Scientist: The target is dTDP-4-dehydrorhamnose 3,5-epimerase.

Its sequence is: MKMLRTALPGVVIVEPQVFGDERGWFMESFNAGRFEQGLQDLGLPPAGPFVQDNHSCSATGVLRGLHYQLPPHAQGKLVRVVKGSAFDVAVDIRRGSAHFGQWVGVELTADNRRQLWIPPGFAHGFLALEEDTHFLYKTTDVYARDCERAIRWDDAEIGIAWPLAGGTMPRVAAKDSAAPELKYAEAFG

The starting minibinder is: SEEERLEILEDLLEQLREIFPGAEIEVIESEPKGNYYVFSFNIYRYDKKTKKISKLLIMTNKKKRR

This is the structural model for those sequences.
Amino acid sequence: MKMLRTALPGVVIVEPQVFGDERGWFMESFNAGRFEQGLQDLGLPPAGPFVQDNHSCSATGVLRGLHYQLPPHAQGKLVRVVKGSAFDVAVDIRRGSAHFGQWVGVELTADNRRQLWIPPGFAHGFLALEEDTHFLYKTTDVYARDCERAIRWDDAEIGIAWPLAGGTMPRVAAKDSAAPELKYAEAFG
Amino acid sequence: SEEERLEILEDLLEQLREIFPGAEIEVIESEPKGNYYVFSFNIYRYDKKTKKISKLLIMTNKKKRR
């Protein structure tokens, strides 16, 4: 298992080891001890235990985000795609951070098997790039309706370069389309 | 300015070379958005164990210096 920094401190790419032969392949998709050791080796805070797994399926062009939960139910997320592909984004929304409003985007696919660790304090979203994209993720705290927040996916100050073909509009739930801009959002700190 | 963007690009390339030692890094052109430059990279790595080249698309922004 490889743990790779990104240009956004705290956000980590995880690359599982895959074992294969003529029958197929096997991978340890998650190992808590190795994951925590990997964060420690990078000088990062521990994730704590993952307590909930979520699974979604999205049509091509569906965009979900930008989502986060505030304290006391802030979430770290370890995300991956098990079928299809997605462009996955983390945005630093910690007001005291030197990287506030900055983002990193990474392509996650079933074929590349990459995962993204998104620590608490970051907003998360993704754009499904293929039909029937299956997105699977672990969270460090349970869903809490009163703590759930969203920031607009198309916030001009964040300026996420979503890979939308020919200026097409993404397919976005009404709740996400109605989300506030970062300027007006309840953020961390 | 283009000079500032290229300076920031070179700094990002240094960071990526440290993160992905030995990788071939392809810069993809991206338009600035608001007060930010946007940078896109295809990162190609050779895995000696599997004898395969993998591609990683990574994108990020950096604030314009004013």

Colleague: Every structure and binding outcome here is a model's prediction, not a measurement.

Scientist: Rank tyrosine in place of the binder's Glu31 against the starting design. Which binds more strongly?

Colleague: The mutant is predicted to be stronger and becomes the incumbent, the design we build on. Glu31, in the first strand, has no steady target contact, while tyrosine just grazes the target's Ala161. The binder's Asn35 also gains a hydrogen bond to target Glu157, so the benefit may be indirect.

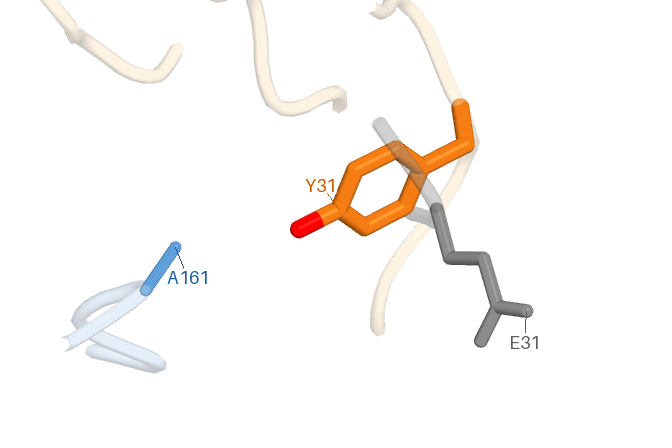
Tyrosine (orange) in place of Glu31 (gray) near target Ala161 (blue), with the old binder overlaid on the new pose. Throughout, dashed lines are the polar contacts of just the one model drawn; the discussion ignores those that don't recur across predictions.

Scientist: Would aspartate in place of Ser54 be a step backward for this binder?

Colleague: No, a predicted step forward, and it is kept. Ser54, in the third strand, only brushes the target's Arg114. Aspartate forms a salt bridge with that positive side chain, which probably outweighs the loss of a hydrogen bond from the binder's Lys55 backbone to the same arginine.

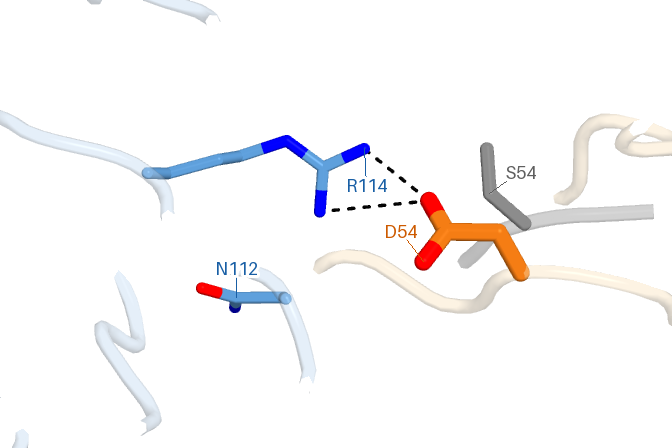
Aspartate in place of Ser54, with target Asn112 and Arg114.

Scientist: Does tryptophan in place of the binder's Tyr36 improve on the incumbent?

Colleague: Yes, modelled binding improves, so this replacement joins the other two. Tyr36, in the second strand, rests against target Gly101 and hydrogen-bonds to the backbone of target Phe100. Tryptophan covers the target's Gly101 and Gln102 and bonds to its Glu157 backbone instead. The broader ring may suit this surface by covering more while still donating a hydrogen bond.

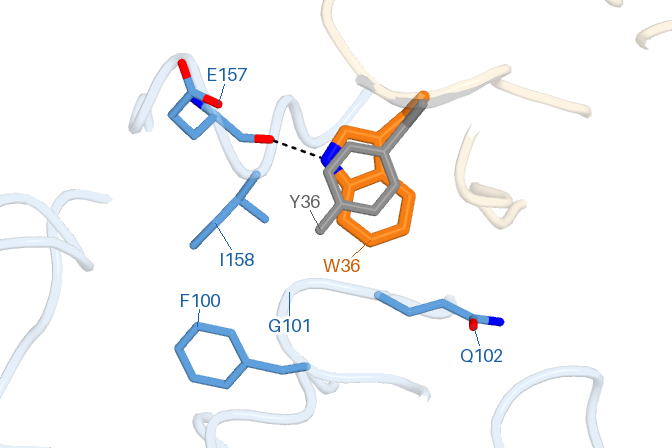
Tryptophan in place of Tyr36, with target Phe100, Gly101, Gln102 and Glu157.

Scientist: With tyrosine in place of Asn61, how does the binder compare with the incumbent?

Colleague: It is predicted to bind far worse. Asn61, in the third strand, lies against the target's Gln102 and Trp103 and hydrogen-bonds to both through its backbone, while its side chain bonds to the Trp103 backbone. The mutant cannot be placed reliably on the target. A bulky ring probably cannot stand in for that small amide.

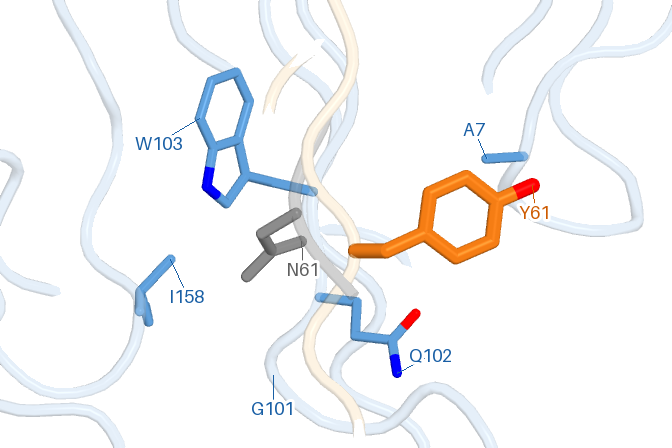
Tyrosine in place of Asn61, with target Ala7, Gln102, Trp103 and Ile158.

Scientist: Which binds more strongly, the incumbent or a binder with leucine in place of Asn61?

Colleague: The incumbent, by a wide computed margin. Again, no dependable binding arrangement emerges. Leucine is close to asparagine in size, but its side chain cannot hydrogen-bond, which suggests that the polar amide itself matters.

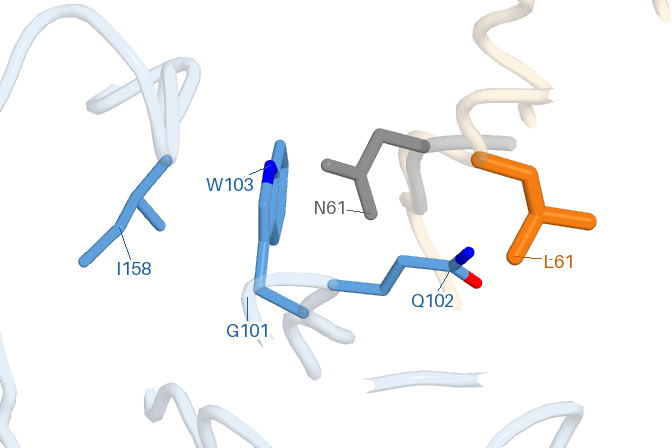
Leucine in place of Asn61, with target Gly101, Gln102, Trp103 and Ile158.

Scientist: Would tyrosine in place of Met59 set the binder back?

Colleague: Yes, predicted binding worsens sharply. Met59, in the third strand, nestles against the target's Phe87 and Trp103 and pairs backbone to backbone with its Gly105. Tyrosine keeps all that and reaches target Ala161, but the binder's Leu57 loses its packing and backbone hydrogen bond with target Glu107, and the binder's Asp54 comes near the like charge of target Glu15. The rigid ring may disturb how the strand sits.

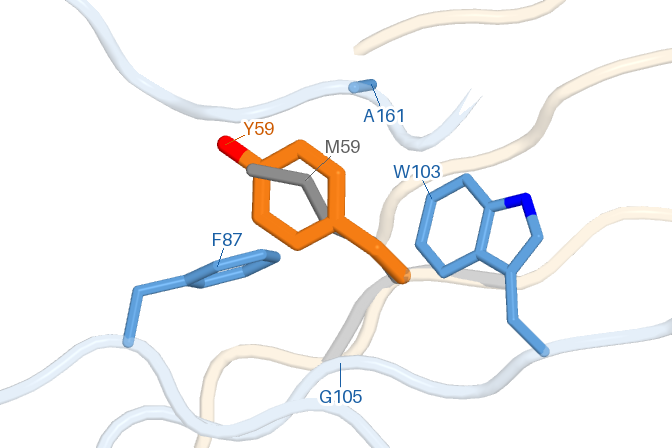
Tyrosine in place of Met59, with target Phe87, Trp103, Gly105 and Ala161.

Scientist: Is binding improved with tryptophan in place of the incumbent's Asp54?

Colleague: No, it declines steeply in the prediction. Tryptophan cannot form aspartate's salt bridge to target Arg114, and the mutant's position on the target is uncertain. Since serine is accommodated here earlier, bulk probably adds to the cost of losing the charge.

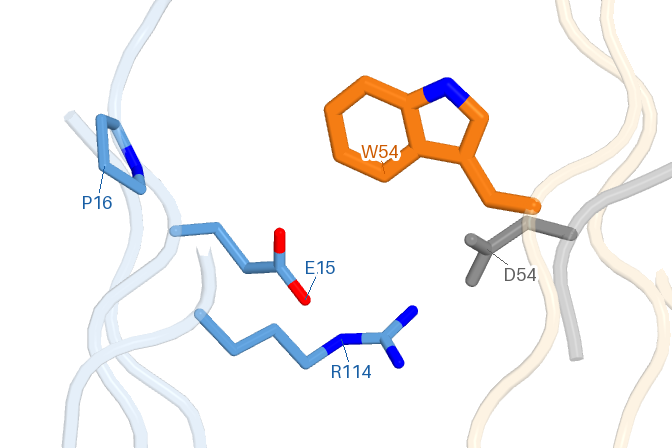
Tryptophan in place of Asp54, with target Glu15, Pro16 and Arg114.

Scientist: How does the binder fare with glutamate in place of Lys49?

Colleague: It is expected to bind comparably, so the incumbent stays. Lys49 sits in a loop and only skims the target's Gln17, and glutamate finds no lasting partner. The binder's Ile19 also loses contact with target Thr6. Charge seems to matter little at this fringe of the interface.

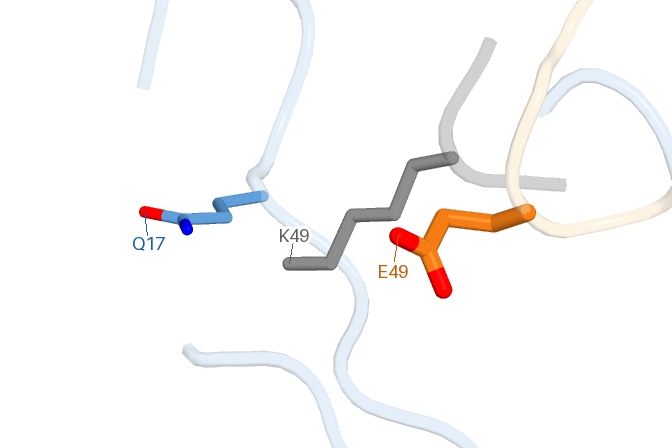
Glutamate in place of Lys49, with target Gln17.

Scientist: Rank alanine in place of the binder's Lys49 against the incumbent. Which is stronger?

Colleague: Neither; their predicted binding looks equivalent, and lysine stays. Alanine touches target Val18, and the binder's Met59 reaches target Ala161, but its Ile19 and Leu56 lose their respective contacts with target Thr6 and Arg114. These changes may simply offset one another.

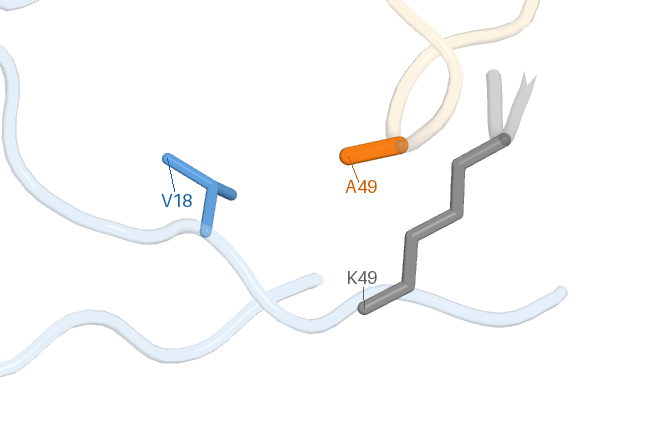
Alanine in place of Lys49 near target Val18, with the old binder overlaid on the new pose.

Scientist: Would serine in place of Ile19 be a step backward for the binder?

Colleague: No, the prediction is more like standing still, and the incumbent remains. Ile19, in the helix, leans on the target's Arg5 and Thr6. Serine instead hydrogen-bonds to the Arg5 backbone, and the binder's Gln15 to the Thr6 backbone. Meanwhile, binder Lys33 loses contact with target Gly159, and binder Asn35 its bond to target Glu157. The new polar contacts apparently make up for the losses.

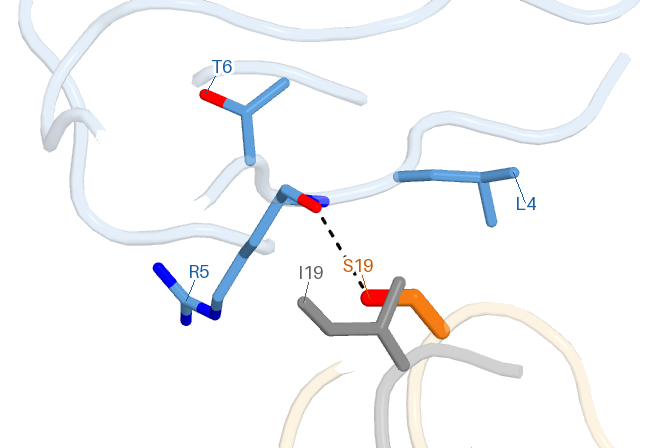
Serine in place of Ile19, with target Leu4, Arg5 and Thr6.

Scientist: Does valine in place of the binder's Thr60 improve binding?

Colleague: No, computed binding is on a par, so threonine stays. Thr60, in the third strand, touches the target's Ala7 and Val104 and hydrogen-bonds to its Trp103 backbone. Valine, similar in shape but without the hydroxyl, keeps only the Ala7 contact. That hydrogen bond therefore looks dispensable.

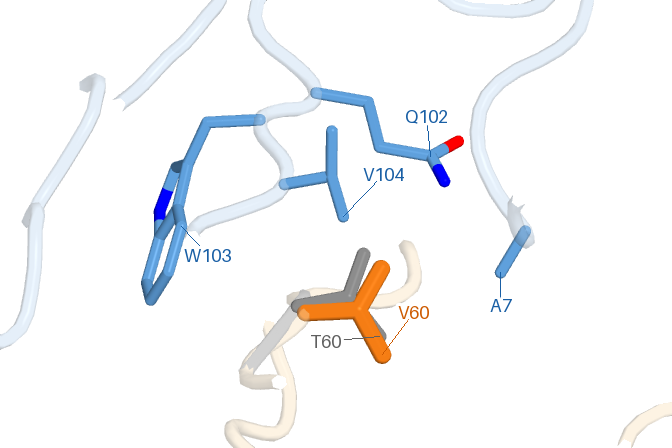
Valine in place of Thr60, with target Ala7, Trp103 and Val104.

Scientist: With phenylalanine in place of Asn61, how does the binder compare?

Colleague: It binds far worse than the incumbent in the model. Phenylalanine meets target Ala7 but gives up asparagine's hydrogen bonds to target Gln102 and Trp103. The binder shifts, and its Ile19, Phe20 and Lys33 lose their respective contacts with target Thr6, Leu4 and Gly159. This suggests that Asn61 helps hold the whole binder in position.

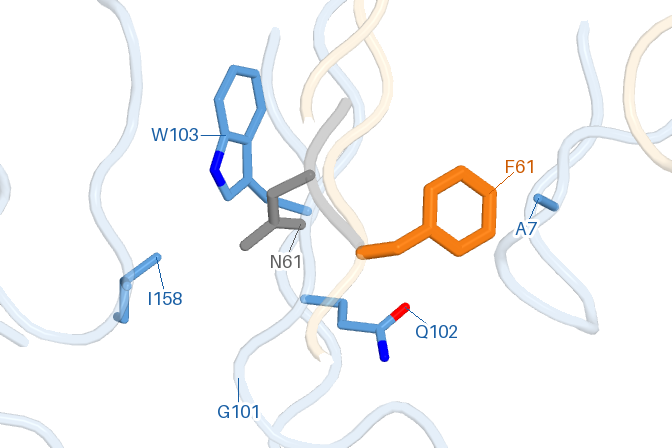
Phenylalanine in place of Asn61, with target Ala7, Gln102, Trp103 and Ile158.

Scientist: Which is stronger, a binder with tryptophan in place of Thr60 or the incumbent?

Colleague: The incumbent is predicted to bind far more strongly. Tryptophan still touches the target's Ala7 and Val104, but the bond to its Trp103 backbone disappears, as does the contact between binder Ile19 and target Thr6. Valine loses both harmlessly, so those contacts don't explain the drop. The large ring may simply lack room.

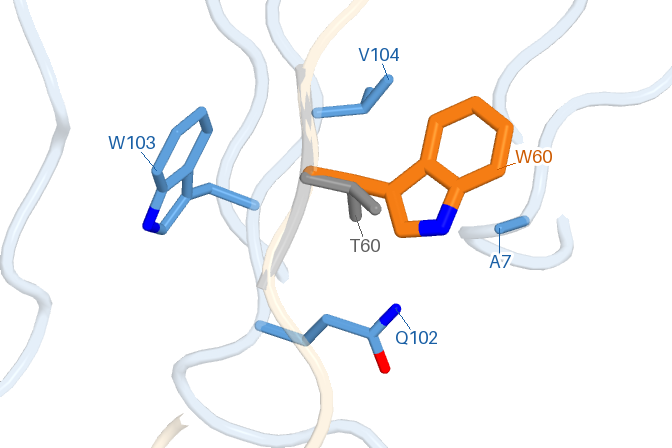
Tryptophan in place of Thr60, with target Ala7, Trp103 and Val104.

Scientist: Would asparagine in place of Leu56 set the binder back?

Colleague: Yes, modelled binding worsens greatly. Leu56, in the third strand, lies against target Arg114. Asparagine keeps that contact and adds hydrogen bonds to target Asn112 and Arg114, but binder Leu57 loses its packing with target Glu107, and binder Asn35 its bond to target Glu157. The new bonds may not repay those losses and the cost of stripping water from an amide.

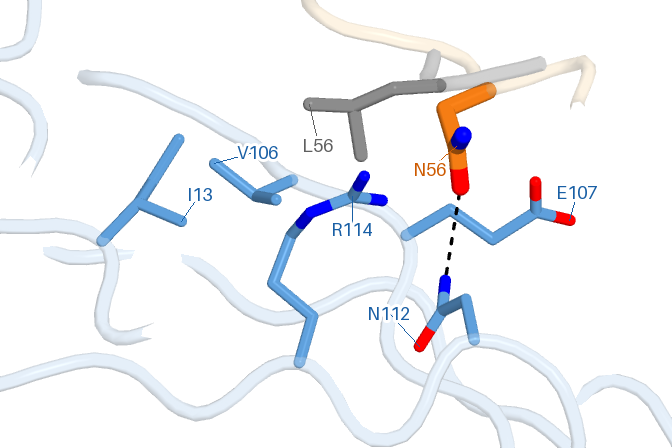
Asparagine in place of Leu56, with target Ile13, Val106, Glu107, Asn112 and Arg114.

Scientist: Does phenylalanine in place of the binder's Met59 improve on the incumbent?

Colleague: No, predicted binding declines greatly. Phenylalanine retains methionine's contacts with the target's Phe87, Trp103 and Gly105 and adds Ala161, so the contacts offer no explanation. Since tyrosine also fares badly, the site probably prefers a flexible chain to a rigid ring.

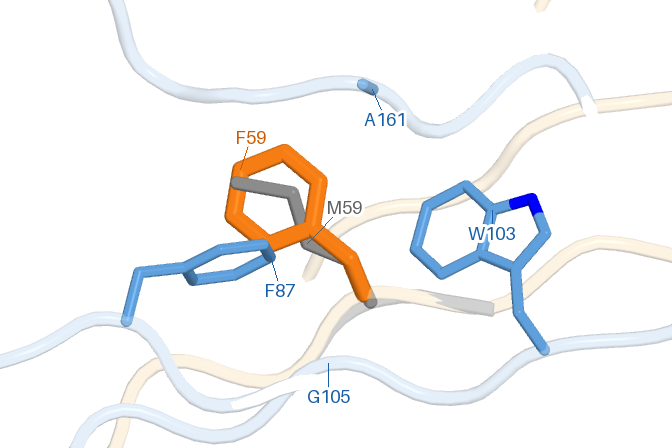
Phenylalanine in place of Met59, with target Phe87, Trp103, Gly105 and Ala161.

Scientist: Which design is best overall?

Colleague: The one carrying Tyr31, Asp54 and Trp36. It is predicted to bind far better than the starting design, and its interface is modelled with confidence.

Its sequence is: SEEERLEILEDLLEQLREIFPGAEIEVIESYPKGNWYVFSFNIYRYDKKTKKIDKLLIMTNKKKRR

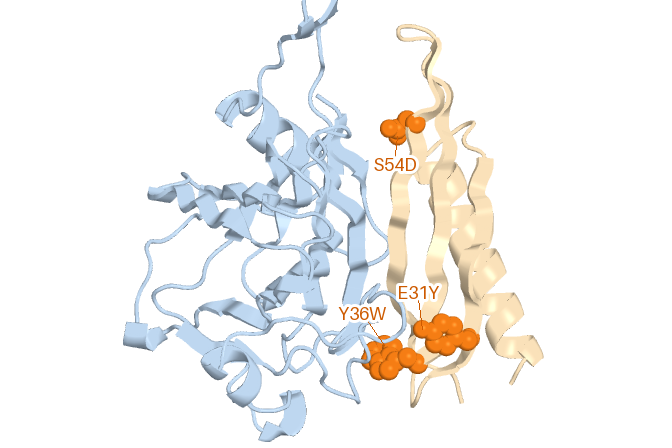
The whole final complex, with the target pale blue, the binder pale orange, and the binder's Tyr31, Trp36 and Asp54 side chains as orange spheres.

Scientist: What does this target want from a binder?

Colleague: The predictions favor a strand that pairs with the target's own, with binder positions 57, 59 and 61 making backbone hydrogen bonds to target Glu107, Gly105 and Trp103. Along that binder strand, they favor aspartate at 54 to meet target Arg114, nonpolar leucine at 56, flexible methionine at 59 against target Phe87 and Trp103, compact threonine or valine at 60, and asparagine's hydrogen-bonding amide at 61. On the binder's other strands, they favor tryptophan at 36 and, for less clear reasons, tyrosine at 31.

Binder positions 19 and 49 tolerate the replacements tried. The things to avoid are aromatic bulk at 54, 59, 60 and 61, leucine at 61 and asparagine at 56, even where the new side chain gains contacts.